Side-chain replacements in a minibinder against molybdopterin-guanine dinucleotide biosynthesis protein B

The target was bacterial molybdopterin-guanine dinucleotide biosynthesis protein B: MKARLGIFGVTGWKNSGKTRMVACLVAEFSARGLRVSTVKHAHHSFDIDQEGRDSWQHRQAGASEVALVSRNRWALMHELRGEDEPELDSILDRLSPCDLVIVEGYKREAHPKIEMIRSGNTPAPSAEATRSNPPLWPDDPAIVMIGSAGKIEDCPLPRFDPDAIAAIADFILDYLRKAARNAAE

The starting binder was: SEELIDEMIDIVIAVSEKLAADGAVDEISVSDDDGGGANEFYYKPDEDDPEALRLFDEWWDALAAFAADPSQENFDRARDAGQRILDRN

This is the structural model for those sequences.
Amino acid sequence: MKARLGIFGVTGWKNSGKTRMVACLVAEFSARGLRVSTVKHAHHSFDIDQEGRDSWQHRQAGASEVALVSRNRWALMHELRGEDEPELDSILDRLSPCDLVIVEGYKREAHPKIEMIRSGNTPAPSAEATRSNPPLWPDDPAIVMIGSAGKIEDCPLPRFDPDAIAAIADFILDYLRKAARNAAE
Amino acid sequence: SEELIDEMIDIVIAVSEKLAADGAVDEISVSDDDGGGANEFYYKPDEDDPEALRLFDEWWDALAAFAADPSQENFDRARDAGQRILDRN
């Protein structure tokens, strides 16, 4: 594990404030002198229904990549031909040593996470606010806290205003520290 | 040169965002608190769109040539191939 304090996730439905929360937490933890890395899994469509077809393999077997590296940054493009996406653990192994990793997405992973839930006074874009967007926390025991401006009915989890960044950061650090202590027993 | 590599990284990001909007790329962003890090892009070929495949193959070849030899000539080739992807509807 390259993250000294561990991994903490930010999850939630589209437009729930996930990306803003990640940015705010990175800024807050960095201001506290922690080295923070992020991993974000983002795509515009799910490939669940897409069956592997052998026809695309004729051009090139296996994964190929191109890397561009400069003084301050780099980019890596991978062409997947018949391969699955890399697992989160594989991505985490590429990180430089750090104090904490914030993960956006990867909703089926078991790391502890905050669920961002959009509260009621601002309409969601278009008709999305009227669709069924059930909260994730009842079905995911890895969700340990809620980020929401308003109260969430029947929710036993600690709730934080999304703008209370310092309090959220405190809770995350306390949670991770307790989890590490319990694992060491 | 260093400037051409930085400029091509911007082009890779733009092309990848276009391809992601089309459902052909997944992005895994990796960063740290110093602003350093990498964007990793995973392209899955769309066999039902042979023009997209052709444009990507042309761009991939040009990008690989630039990565191996970051000259102005290879930059221009990769930029122009990437622009054809960006211009696609």

All structures and binding outcomes here were computed predictions, not measurements.

The first mutant carried N39W and W60L. Binder N39, in the second strand, made a backbone hydrogen bond with target L76, while W60, in the second helix, lay against target S64 to V66 and M77 to E79. After these replacements, the binder was predicted to hold the target more loosely than the start, which remained the running best. No reliable binding position emerged, but leucine probably covered too little of tryptophan's broad patch.

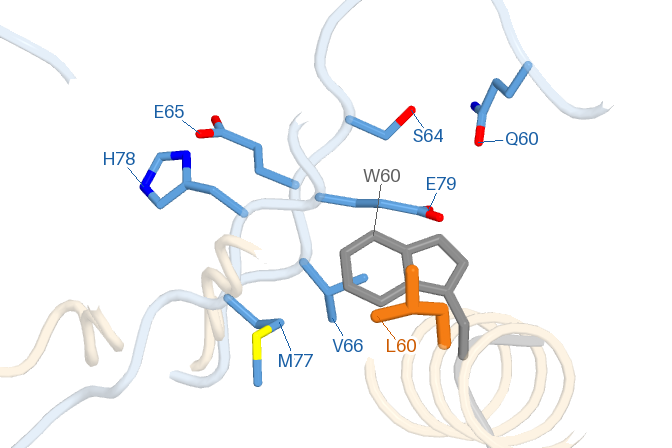
W60L overlaid on the earlier pose, with the old side chain gray, the new one orange, and target residues including V66, M77 and E79 blue. Here and below, any dashes link polar atoms that lie close in one sampled model; the text follows the consensus of the predictions, so the two can differ.

Next came N39H, P45M and D57R. Binder N39 paired with target L76, P45 grazed the surface around target E79, and D57 formed salt bridges with target R59 and R81. The combination was expected to weaken binding. Its placement was uncertain, though an arginine facing those target arginines could have turned attraction into repulsion.

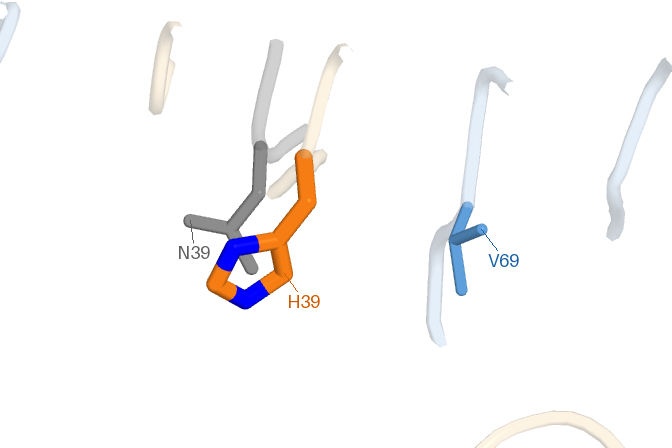
N39H, shown with target V69.

E2D and I28V shortened two side chains. Binder E2, in the first helix, touched target S70 and R71, and I28, in the first strand, rested on target H41 and I91. Against the running best, predicted binding was about unchanged, and the pair was not kept. The new contacts were unresolved, but preserving each residue's chemical character may have limited the effect.

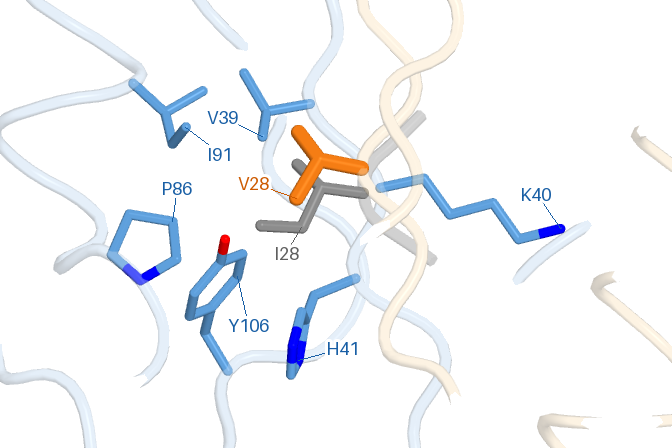
I28V among target V39, H41, P86 and I91.

A38M and W59P replaced a second-strand alanine lying against target W74 and a second-helix tryptophan lying against target M77. This mutant was modelled as less able to bind, with no dependable placement. Proline lacks the backbone hydrogen that a helix needs, so it may have distorted the segment carrying binder W60.

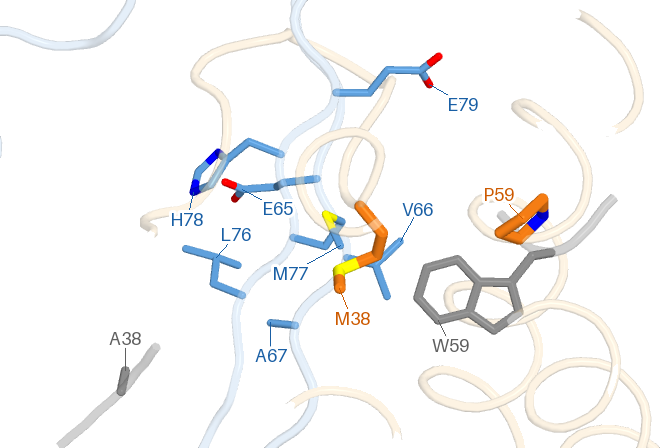
A38M and W59P overlaid on the earlier pose, near target V66, L76 and M77.

F41Q, A64M and A67V were made together. Binder F41 paired its backbone with target L76 and H78 and set its ring against M77, while both alanines, in the second helix, brushed target V66. Afterwards the computed hold was looser than that of the running best. The complex was poorly defined; polar glutamine may have suited the methionine badly, or the enlarged helix residues may have caused crowding.

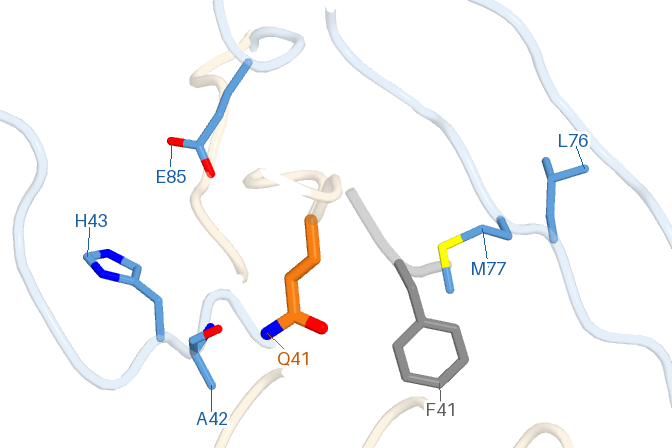
F41Q overlaid on the earlier pose, near target L76 and M77.

Another mutant combined S16W, S29D and L63F. Binder S16 just reached target M77, S29 shared a backbone hydrogen bond with target K40, and L63 sat on target V66. These replacements were expected to weaken binding. Added bulk at binder positions 16 and 63 was a possible cause, though no trustworthy structure was available to show it.

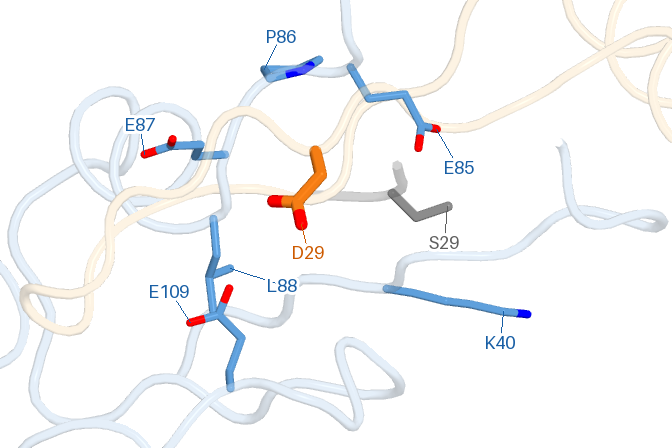
S29D overlaid on the earlier pose, with target K40, E85 and E87.

G37V and E47N altered binder loops. G37 skimmed target R73 and W74, while E47 hydrogen-bonded to target S55 and leaned on W56. Against the running best, the pair was predicted to make a poorer binder. Its contacts could not be assigned, but valine may have restricted a turn, and asparagine may have fallen short of target S55.

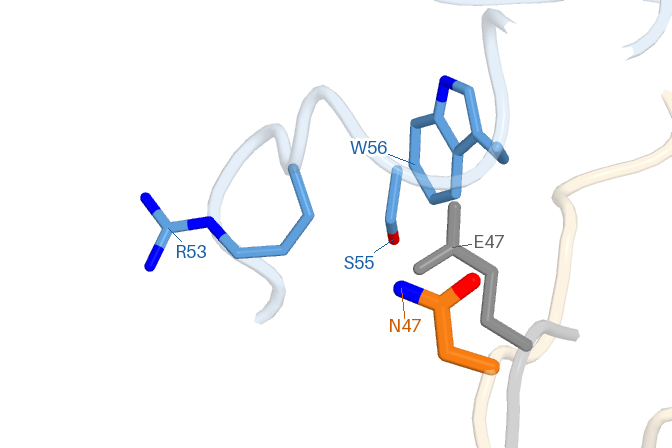
E47N overlaid on the earlier pose, beside target R53, S55 and W56.

I5L, S29Y and F41M followed. Binder I5 nestled against target L68 and S70, S29 paired with target K40, and F41 covered target M77. The mutant was modelled as less able to bind and could not be positioned reliably. Positions 5 and 41 stayed hydrophobic, so shape may have mattered there, although the tyrosine could equally have been responsible.

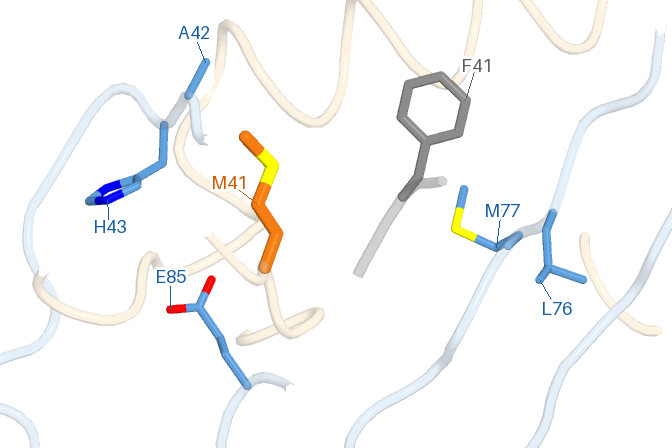
F41M overlaid on the earlier pose, near target H43, L76 and M77.

E2D returned alongside V25A and D34G. Binder E2 touched target S70 and hydrogen-bonded to the backbone of R71, V25 grazed target H43, and loop residue D34 had no lasting partner. After these replacements, the binder was predicted to hold on more tightly, and it became the running best. D2 formed a salt bridge with target R71, while A25 and G34 lightly touched target H43 and V36, respectively. Target M77 gained binder V12 and Y43 as neighbours and lost W59. The salt bridge plausibly helped, but E2D had brought no gain when paired with I28V, so the smaller A25 or a more flexible loop may also have mattered.

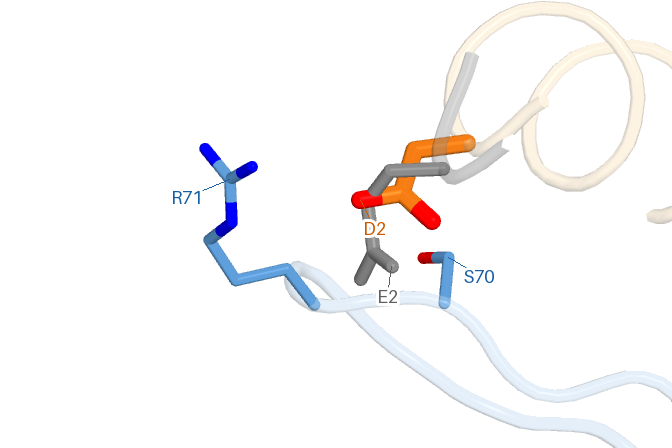
E2D beside target S70 and R71.

On this background came I5R and E40D. Binder I5 lay on target L68, V69 and S70, while E40 contacted target L76 and H78 and formed a salt bridge with R94. The pair was expected to weaken binding greatly. No clear arrangement resulted, but arginine probably put charge into a largely nonpolar contact, and aspartate may have been too short for target R94.

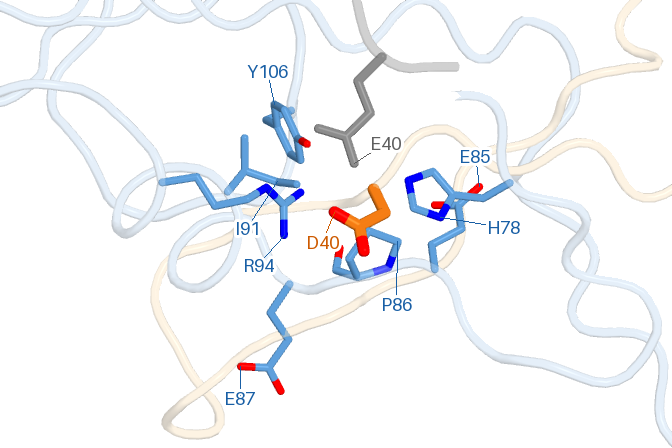
E40D overlaid on the earlier pose, near target H78 and R94.

Y42W and P45E changed the second strand. Binder Y42 rested on target H78, L80 and P86 and hydrogen-bonded to R94, whereas P45 only brushed target R81. Against the running best, the result was predicted to be a far better binder, and both replacements were kept. W42 retained the packing without the hydrogen bond, and binder D26 gained hydrogen bonds to target H43 and H44. E45 sat near the like-charged target E79, and binder D57 lost its bridge to target R81. The broader ring thus seemed the likelier source of the gain, though it was not tested alone.

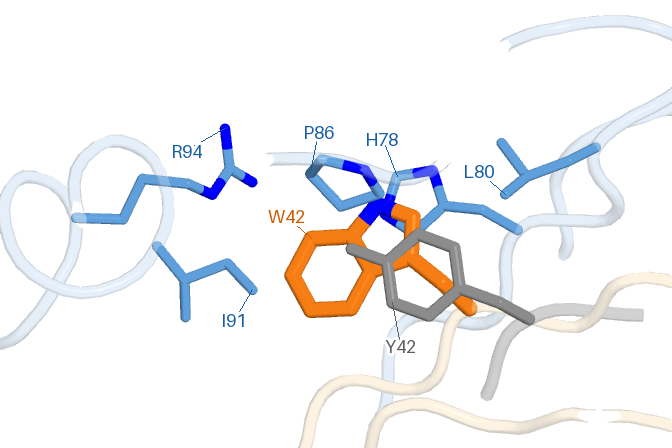
Y42W with target H78, L80, P86 and R94.

D2L, W42K and A64G were then combined. Binder D2 bridged to target R71, W42 covered target H78, L80 and P86, and A64 lay at the edge of target V66. This mutant was modelled as far less able to bind, and its position was uncertain. Losing the acid and the aromatic surface could explain that, and glycine may also have loosened the helix.

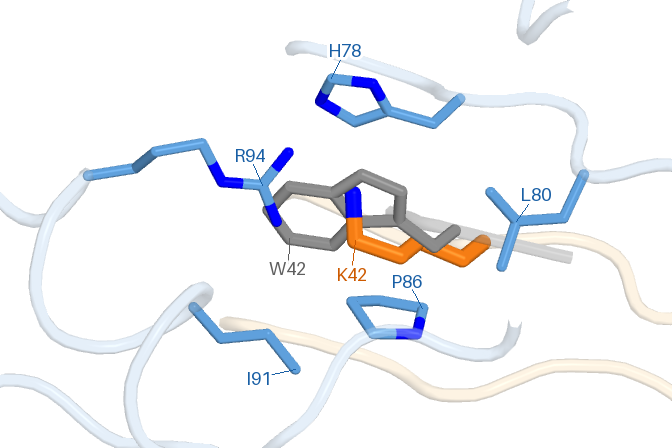
W42K with target H78, L80, P86 and R94.

S31F and A64V enlarged a first-strand serine whose backbone paired with target T38 and the alanine beside target V66. Afterwards the predicted hold was much looser than that of the running best. F31 made no persistent contact, V64 only skimmed target A63 and V66, and binder D26 lost its bonds to target H43 and H44. The bulky ring may have pushed the strand out of alignment.

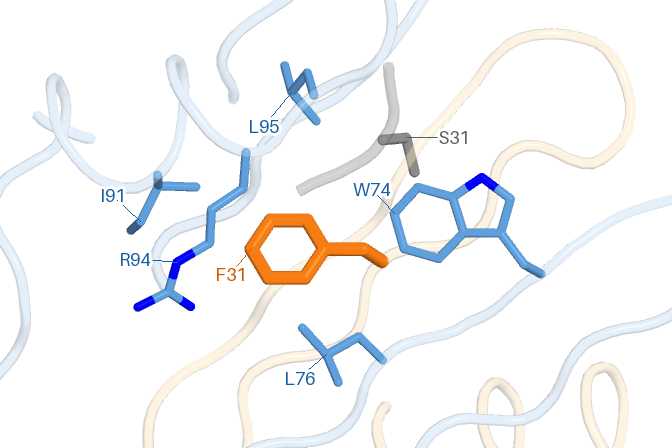
S31F, with the old binder overlaid on the new pose, near target W74, L76, R94 and L95.

E27I and E45R each replaced an acid. Binder E27 paired through its backbone with target A42, and E45 faced target E79. The replacements were expected to improve binding and entered the running best. I27 kept the backbone bond, while R45 formed a salt bridge with target E79. Binder D6 also gained a bridge to target R73, and binder D33 a backbone bond to target S37. Turning repulsion into attraction at position 45 probably contributed, though the share due to I27 was unknown.

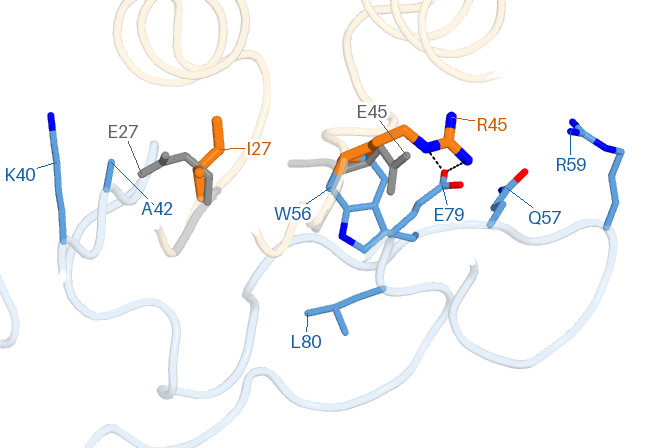
E45R and E27I with target K40, A42, W56 and E79.

D48L and F56Y changed a loop residue with no regular target partner and a second-helix ring resting on target E79. Against the running best, they were predicted to make a far poorer binder. L48 still had no partner. Y56 hydrogen-bonded to target E79, but binder R45 lost its bridge there, and binder D32 and D33 lost contacts with target L95 and S37, respectively. The new hydroxyl may have competed with the arginine.

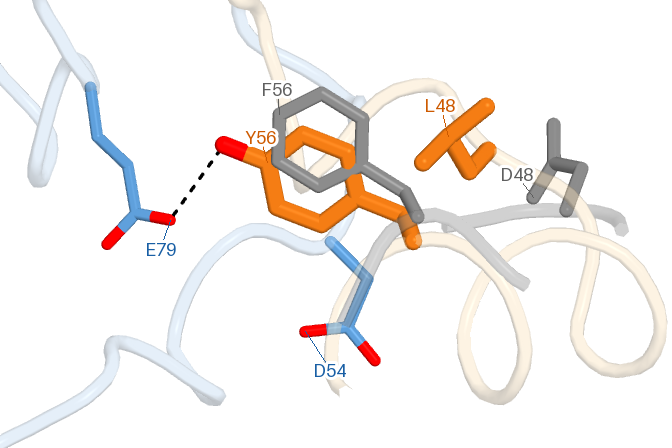
F56Y and D48L with target D54 and E79.

D6L, G34E and F56N came next. Binder D6 bonded to target S70, N72 and R73, the backbone of G34 bonded to target R35, and F56 lay on target E79. The mutant was modelled as less able to bind. L6 touched target S70 and R73 without the polar bonds, E34 and N56 made only glancing contacts, and binder D2 lost target R71. Leucine's inability to sustain this polar network was probably part of the cost.

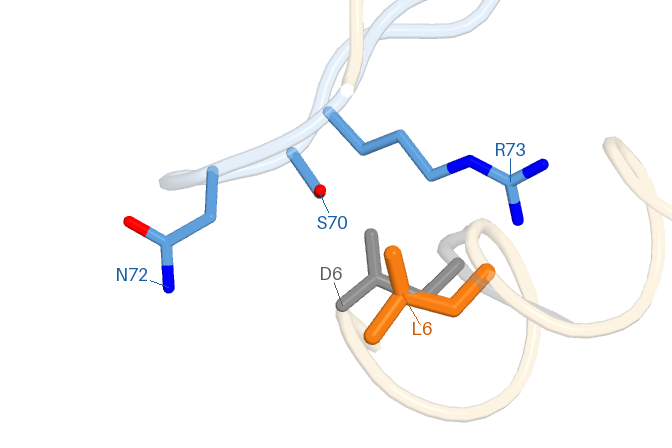
D6L beside target S70, N72 and R73.

D26E and A64S were chemically modest replacements. Binder D26 hydrogen-bonded to target H43 and H44 near the acidic E85, and A64 grazed target V66. After the pair, the binder was predicted to hold on far more loosely, with no well-defined placement. The longer acid may have overshot the histidines. However, every mutant that altered A64 had fared worse, always alongside other replacements, so serine could not be excluded as a cause.

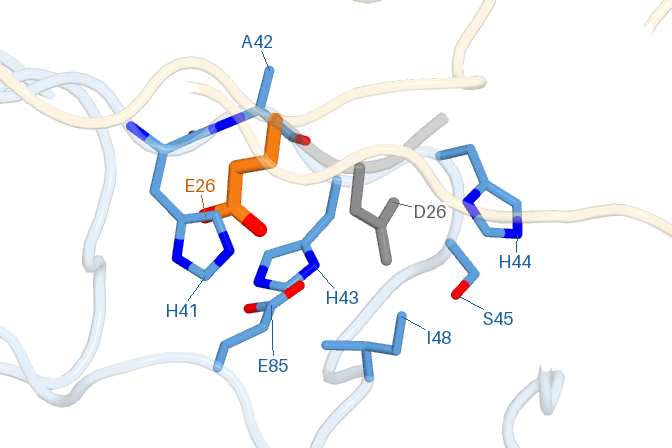
D26E overlaid on the earlier pose, near target H43, H44 and E85.

The overall best design carried E2D, V25A, E27I, D34G, Y42W and P45R, and was predicted to bind far better than the start, through a confidently modelled interface. Its sequence was: SDELIDEMIDIVIAVSEKLAADGAADIISVSDDGGGGANEFWYKRDEDDPEALRLFDEWWDALAAFAADPSQENFDRARDAGQRILDRN

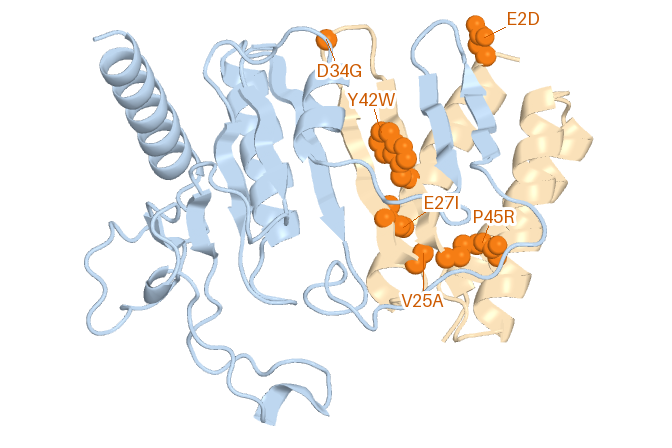
The whole final complex, with the target pale blue, the binder pale orange and side chains that differ from the start as orange spheres.

The predictions favored a binder that paired its backbone with two target strands, using positions 27, 29 and 31 along target T38 to A42, and positions 39, 41 and 43 along target W74 to L80. Around this frame they favored hydrophobic side chains: binder I5 on target L68, F41 and W60 around target M77, and tryptophan at 42 over target H78, L80 and P86. They also favored complementary polar groups, with binder acids at 2, 6 and 10 facing target R71 and R73, arginine at 45 facing target E79, and a short acid at 26 beside target H43 and H44.

Because replacements always came in groups, the warnings for individual positions remained inferences. In the binder, the predictions argued against bulk at 31, departures from alanine at 64, proline within the second helix, positive charge at 5, 42 or 57, loss of the interface's aromatic rings, and a hydroxyl at 56 that gained a hydrogen bond at the apparent expense of a salt bridge.